How replacements in a nanobody change its predicted grip on a Roadblock/LAMTOR2 domain protein

The target is a Roadblock/LAMTOR2 domain-containing protein from Parachela, a group of tardigrades. The binder is a nanobody, a single antibody domain that makes contact mainly through three loops, CDR1, CDR2 and CDR3. Both chains are numbered sequentially from their first residue, so nanobody positions here do not follow an antibody numbering scheme.

Target sequence: MAEELKRSIQEVMKATPGVRGVVIGDRDGVPILRVHDETVPETAFRPGFLSSVGFATDQASKLGHGKARHIISIHERHQMIHFQMDPLILTVIADADANTGILLSLDKELSDVMEAVRIAVQ

Starting nanobody sequence: QVQLVESGGGLVQAGGSLRLSCAASGFTFSNYAMHWYRQAPGKEREWVAAIEAKSGKPHYADSVKGRFTISRDNAKNTVYLQMNSLKPEDTAVYYCNVLILEGGEIVDDYWGQGTQVTVSA

Modelled complex:
Amino acid sequence: MAEELKRSIQEVMKATPGVRGVVIGDRDGVPILRVHDETVPETAFRPGFLSSVGFATDQASKLGHGKARHIISIHERHQMIHFQMDPLILTVIADADANTGILLSLDKELSDVMEAVRIAVQ
Amino acid sequence: QVQLVESGGGLVQAGGSLRLSCAASGFTFSNYAMHWYRQAPGKEREWVAAIEAKSGKPHYADSVKGRFTISRDNAKNTVYLQMNSLKPEDTAVYYCNVLILEGGEIVDDYWGQGTQVTVSA
Repeated sequence: MAEELKRSIQEVMKATPGVRGVVIGDRDGVPILRVHDETVPETAFRPGFLSSVGFATDQASKLGHGKARHIISIHERHQMIHFQMDPLILTVIADADANTGILLSLDKELSDVMEAVRIAVQ
Repeated sequence: QVQLVESGGGLVQAGGSLRLSCAASGFTFSNYAMHWYRQAPGKEREWVAAIEAKSGKPHYADSVKGRFTISRDNAKNTVYLQMNSLKPEDTAVYYCNVLILEGGEIVDDYWGQGTQVTVSA
């Protein structure tokens, strides 16, 4: 019973091929809740990295195309999607060959979890 | 030790009202948001409402907006759920819940035993 939110995240991860981790953090890069397997590098949780995502999102939003919705990074081993869900950042970490289009629906799949976390931190 | 104890459930006809209470102890109640969830037989537990710690701002699931009102009394360490215009689909066990944070991270969650609400047609 102690991990109802984590259980909800695990169910979405199981239903979505290639997802290795989900991290919910604030705009300062502090992780609030995380669920991941052992293949996710520890650097994915470092506050310096997560805060850089917030800064990058702010800069991208100044380019005249409106507010940035997501930051997607695709690397040799993993891809990551950082959803801007103010005041939170939802980070999905997946295999590099996972279907990015399917991953882009995960903010909706996790909306109830994100709402509960958003309220808890306020 | 954190404890949450719900009360106020019962049997009521559709269109009726009930007020649920959740008495809290073992933590600094005023520092934490409080949540209500419900679980109907054979269904997953679903979020219903929450109230913020400092502002007291309420939040509601779409299915209950306009019918339910959450409130808190920090002097009594109690959160309430006023349920009006009840429908048979509101029938469920209602749980109160708190998420405990340390250093900004969620480290624990606690749940009460639940209180049964039954809405007859």

The starting design sits across one end of the target, where the first helix, the last helix and a strand come together. The center of its footprint is the target's I119, an oily residue on the last helix. The binder's A33 and H35 (CDR1), W47 (framework), and A50 and H59 (CDR2) all pack against it, and H35 also reaches the target's A116. CDR3 covers the rest. L99 rests on the target's L5 and A120, and L101 on A120. E105 packs on I32 and forms a salt bridge with R34. I106 packs on I32 and V117 and pairs backbone to backbone with I32. D109 packs on A2, and its side chain hydrogen-bonds to the backbone of E3 and E4. Framework residue W111 leans on E4. Every structure and every ranking described here is computed by structure prediction; none of it has been measured.

The first mutant combines H59V in CDR2 with D109Q in CDR3. H59 packs on the target's I119, while D109 packs on A2 and holds the backbone of E3 and E4. The mutant is predicted to bind about as well as the starting design, which therefore remains the working design. V59 still packs on I119. Q109 exchanges one set of hydrogen bonds for another: its side chain reaches the backbone of E4 and L5, and its own backbone pairs with that of M1. An even trade of polar contacts probably explains the level result.

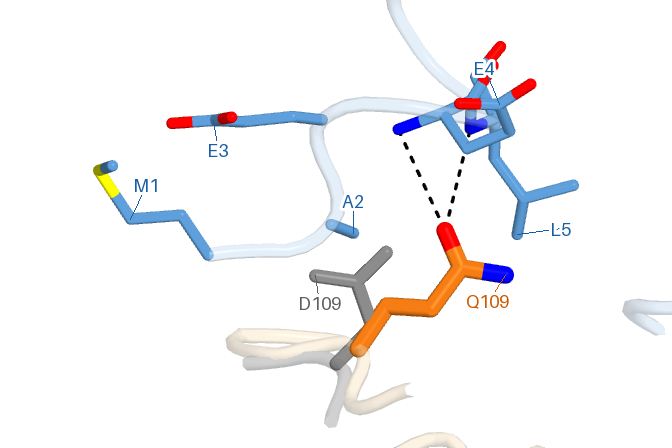
The replacement D109Q in close-up, with the old side chain in gray, the new one in orange and the target's M1, A2, E3, E4 and L5 in blue. These views use one predicted model apiece and draw its polar contacts as dashes; only those that persist from model to model count as bonds in the text.

The next mutant carries E52Y in CDR2 and E105F in CDR3. E52 only grazes the target's I119 and Q122, but E105 packs on I32 and pairs with the positive charge of R34. The mutant ranks far lower than the working design, and the model finds no placement it can trust. A likely contributor is the lost charge at 105, since phenylalanine cannot form a salt bridge with R34. The two replacements came together, so the blame cannot be divided.

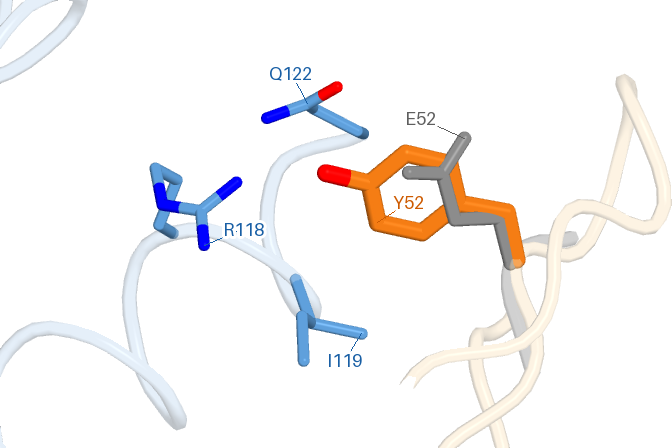
The replacement E52Y, laid onto the earlier design's pose, near the target's R118, I119 and Q122.

Another mutant joins A53F to H59V, both in CDR2. A53 makes only light contact with the target's Q122, and H59 packs on I119. This pair is predicted to stabilize the complex, and the mutant becomes the working design. F53 now packs on V121 and Q122 and pairs backbone to backbone with Q122, while V59 stays on I119. Elsewhere, E52 gains a salt bridge with R118, K54 packs on Q122 and Y37 packs on M1, though D109 loses its hydrogen bonds to E3 and E4 and H35 leaves A116. The broad ring at 53 probably helps by covering surface that alanine is too small to reach, but no mutant tests it alone.

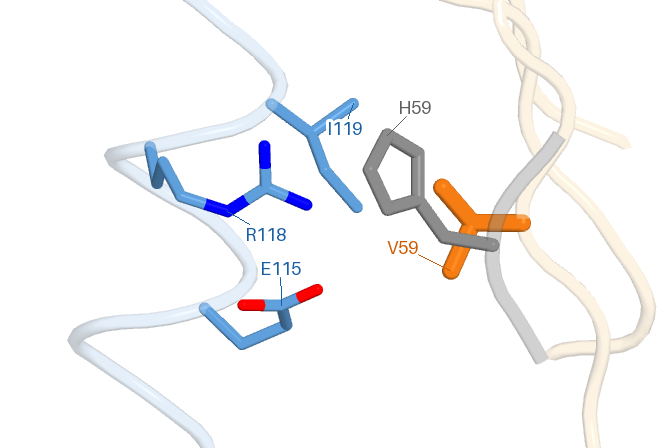
The replacement H59V beside the target's E115, R118 and I119.

K54D and L99V come next. K54, in CDR2, packs on the target's Q122 and pairs with it backbone to backbone; L99, in CDR3, now packs on M1. The mutant is predicted to destabilize the complex severely, with no reliable pose. Aspartate is much shorter than lysine and carries the opposite charge, so it probably cannot replace lysine's packing on Q122. Valine at 99 is also smaller than leucine, and the two effects cannot be separated.

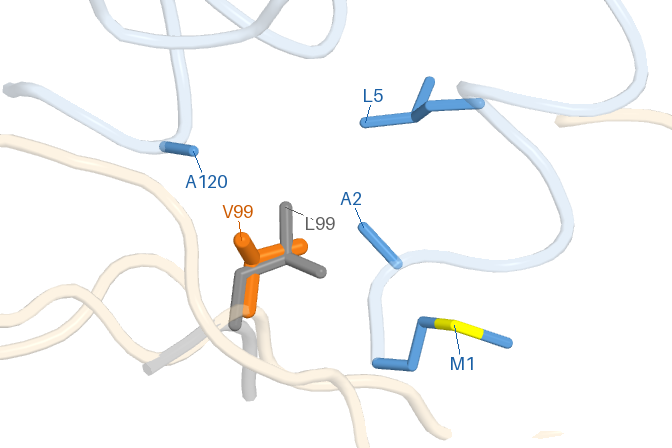
The replacement L99V near the target's M1, A2, L5 and A120.

In the following mutant, A33G alters CDR1 and G104M alters CDR3. A33 packs on the target's I119, whereas G104 lies close to P31 and I32 with little real contact. The mutant ranks lower than the working design, a clear drop but not a collapse. M104 does find a new partner in V30. Against that, G33 hardly meets I119, E105 no longer packs on I32, and Y37 and L99 both let go of M1. Glycine has no side chain to offer I119, which may account for part of the loss.

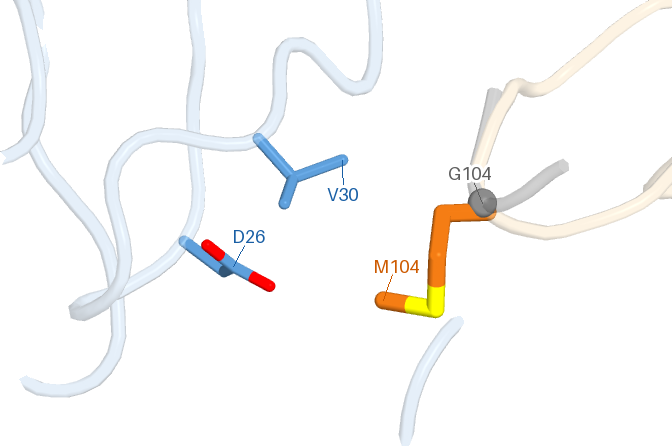
The replacement G104M with the target's D26 and V30.

V59Y and G104W each bring in a large aromatic ring. V59 packs on the target's I119, and G104 still lies lightly against P31 and I32. The mutant ranks far below the working design, and its pose cannot be trusted. Crowding at 104 is a reasonable suspicion, because tryptophan is the largest side chain and glycine leaves little sign of a pocket waiting to be filled. Whether Y59 does harm by itself stays unknown.

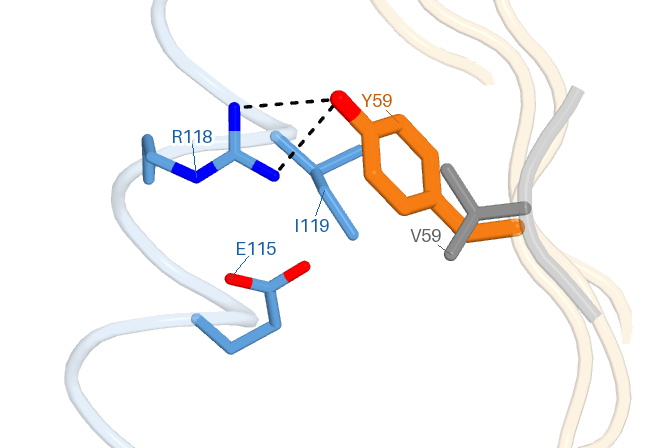
The replacement V59Y beside the target's E115, R118 and I119.

K54G and E105I return to two positions already seen. K54 packs on the target's Q122 and shares a backbone pairing with it; E105 packs on I32 and forms its salt bridge with R34. Together the replacements are predicted to destabilize the complex badly, again without a dependable pose. Isoleucine is oily enough to suit I32 but has no charge for R34, which fits the earlier result with phenylalanine. Glycine at 54 also gives up lysine's long side chain, so either change could matter.

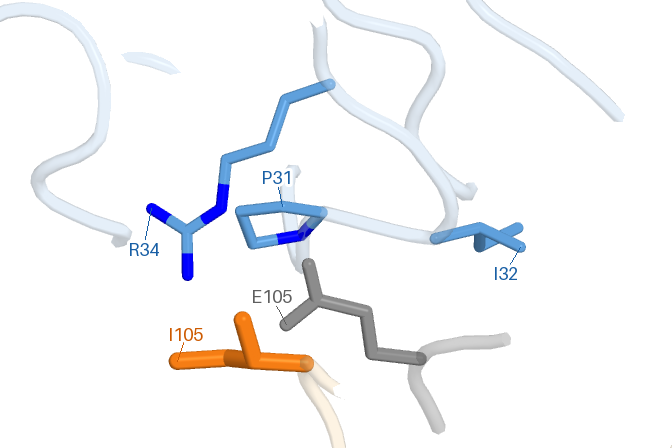
The replacement E105I, laid onto the earlier design's pose, near the target's P31, I32 and R34.

The next mutant has K57E in CDR2 and L101V in CDR3. K57 has no steady partner on the target, and L101 only brushes A120 and V121. The mutant ranks higher and becomes the working design. E57 forms a salt bridge with R118, packs on I119 and hydrogen-bonds to Q122, while V101 packs on A120 and V121. H35 shifts from I119 to A116, Y37 moves from M1 to E4, E44 packs on R7, and E52 gives up its own salt bridge with R118. The likeliest help is opposite charge: a glutamate suits the neighborhood of R118 better than a lysine does. The share owed to V101 is not isolated.

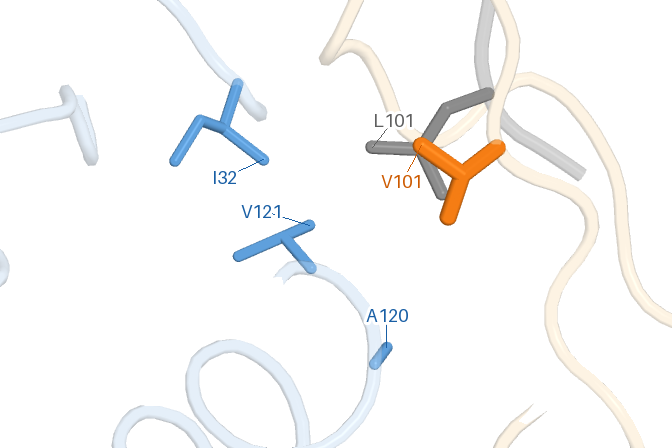
The replacement L101V against the target's I32, A120 and V121.

L99F and D109E both fall in CDR3. L99 packs on the target's L5 and A120; D109 packs on A2 and hydrogen-bonds through its side chain to the backbone of E3. This mutant, too, is predicted to stabilize the complex, and it takes over as the working design. F99 keeps the same two partners. E109 packs on A2 and E3 and reaches the backbone of both E3 and E4, while I106 adds a contact with A2 and the side chain of D108 hydrogen-bonds to the backbone of M1. Glutamate's extra length probably helps it reach further, and the larger ring at 99 may also contribute.

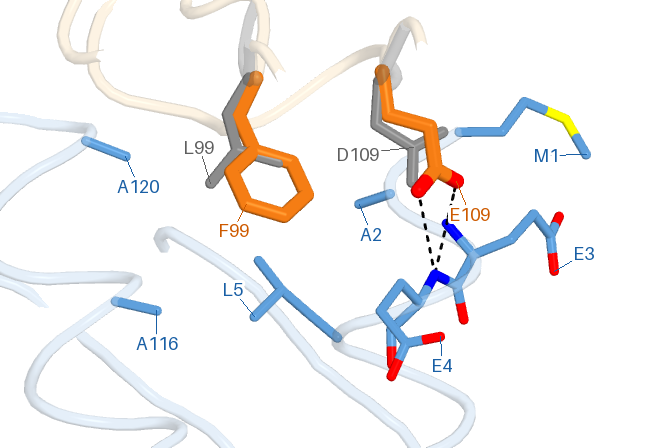
The replacements L99F and D109E among the target's M1, A2, E3, E4, L5, A116 and A120.

A33T and V59L change two residues that both pack on the target's I119. The mutant ranks far lower, and no trustworthy pose emerges. Threonine is bulkier and more polar than alanine, so it may fit poorly against I119. Bulk at 59 is a weaker explanation, since the starting design carried a histidine there.

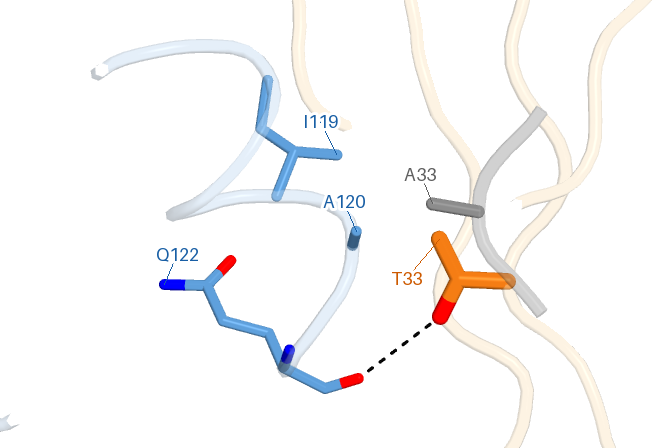
The replacement A33T near the target's I119, A120 and Q122.

I51N and V101L follow. I51, in CDR2, only skims the target's I119, and V101 packs on V121. The pair is predicted to destabilize the complex strongly, yet the contacts hardly change: N51 still skims I119 and L101 still packs on V121. The contacts therefore do not explain the fall. One possibility is that a polar asparagine suits this oily spot in the binder less well than isoleucine.

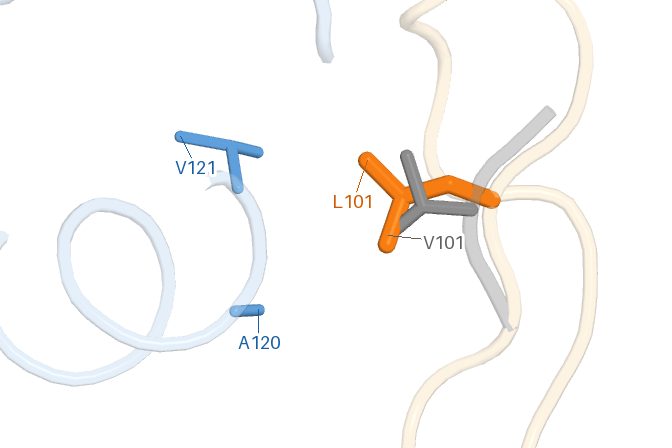
The replacement V101L beside the target's A120 and V121.

E52L and F99L are paired next. E52 now packs on the target's I119 and Q122, and F99 on L5 and A120. The mutant ranks far below the working design, although both new leucines keep those same partners. Y37 loses E4, W47 loses D112 and H35 moves from A116 to I119, while V101 gains A120 and E109 gains a backbone pairing with M1. Such a mixed exchange does not account for so large a drop. Removing a negative charge close to R118 may play a part; L99 was acceptable in earlier working designs.

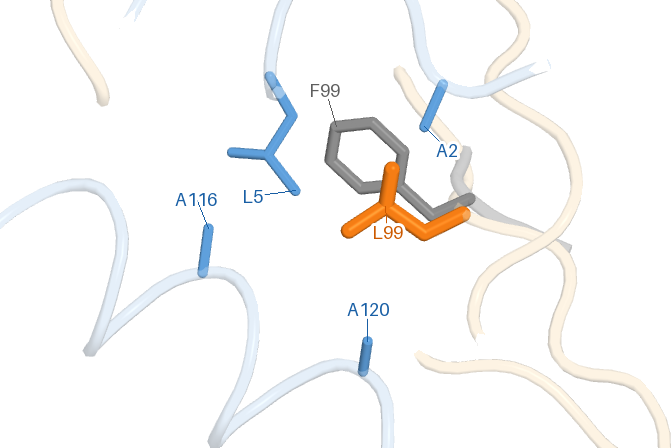
The replacement F99L with the target's A2, L5, A116 and A120.

V101W and D108N alter CDR3 again. V101 packs on the target's V121, and the side chain of D108 hydrogen-bonds to the backbone of M1. The outcome is a far lower rank and no dependable pose. Tryptophan is probably too large for the place valine fills. The loss of charge at 108 might add to the trouble, but it is not tested separately.

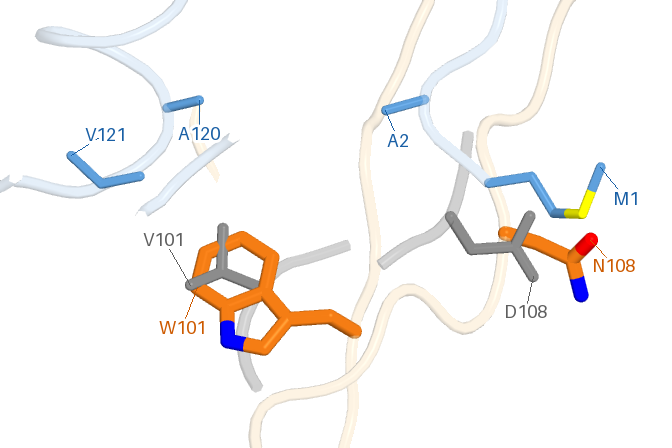
The replacements V101W and D108N, laid onto the earlier design's pose, near the target's M1, A2, A120 and V121.

I106L and E109D are both conservative on paper. I106 packs on the target's A2, I32, V117 and V121 and pairs backbone to backbone with I32; E109 packs on A2 and E3 and holds the backbone of E3 and E4. Even so, the mutant is predicted to destabilize the complex severely, and the model cannot place it with confidence. Leucine branches at a different point from isoleucine, which may disturb a closely packed spot. Aspartate's shorter reach could also hurt, though D109 served in earlier working designs.

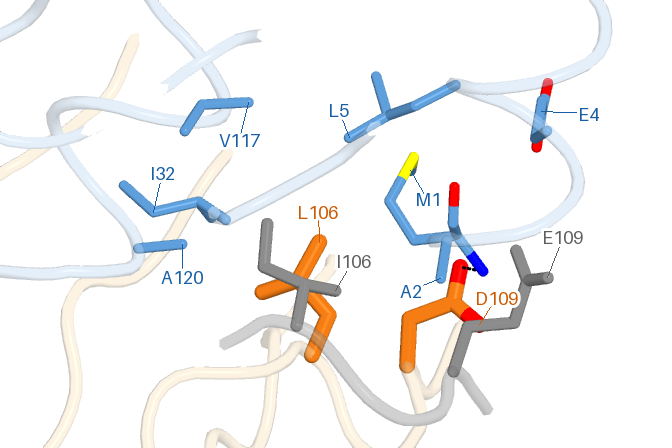
The replacements I106L and E109D among the target's M1, A2, E4, L5, I32, V117 and A120.

Finally, E52L is joined by G104I. E52 packs on the target's I119 and Q122, and G104 lies lightly against I32 and V121. The mutant ranks far lower and has no reliable pose. Added bulk at 104 is a plausible cause, as is the loss of the negative charge at 52, and nothing here separates them.

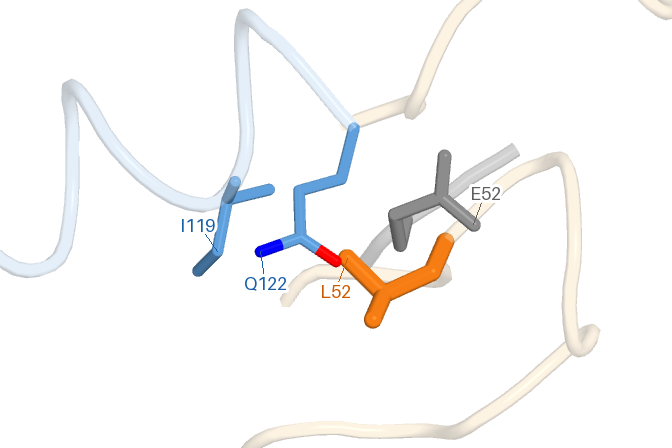
The replacement E52L near the target's I119 and Q122.

The best design overall is therefore the mutant that brought in F99 and E109. It differs from the start by A53F, K57E, H59V, L99F, L101V and D109E, and it is predicted to bind far better than the starting design.

Final nanobody sequence: QVQLVESGGGLVQAGGSLRLSCAASGFTFSNYAMHWYRQAPGKEREWVAAIEFKSGEPVYADSVKGRFTISRDNAKNTVYLQMNSLKPEDTAVYYCNVFIVEGGEIVDEYWGQGTQVTVSA

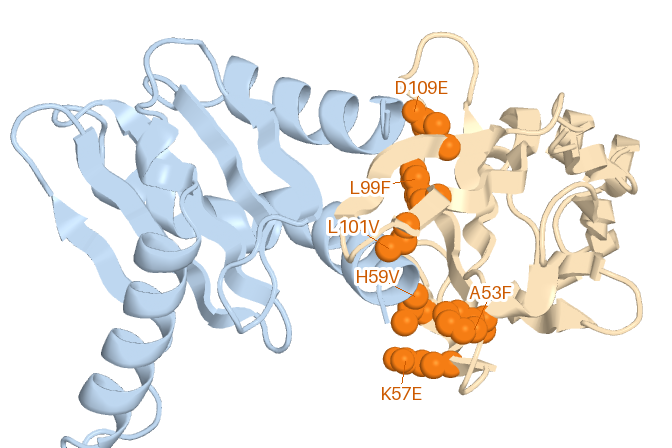
The whole final complex, with the target in pale blue, the binder in pale orange and the side chains that differ from the start shown as orange spheres.

What the predictions favor is a compact, oily center with well-placed charges around it. Around the target's I119, they favor small or modest side chains: alanine at 33 and 50, and valine at 59. At 33, both glycine and threonine appear only in lower-ranked mutants. On the last helix, valine at 101 looks better suited than leucine or tryptophan, while a large oily residue at 99 covers L5 and A120. Isoleucine at 106 fills the space between A2, I32, V117 and V121, and is best left alone.

Charge matters at the rim. Glutamate at 57 answers R118, glutamate at 105 answers R34, and glutamate at 52 is worth keeping. An acid at 109 can hold the backbone of E3 and E4, with glutamate in the best design. Lysine at 54 also seems worth keeping for its contact with Q122. Phenylalanine at 53 arrived with an improvement, but it is not among the main contacts of the final model, so its value is less certain.

The things to avoid are side chains added at G104, uncharged residues at 52 or 105, and a shortened residue at 54. Most of these replacements were tried in pairs, so each is a strong suspicion rather than a settled rule.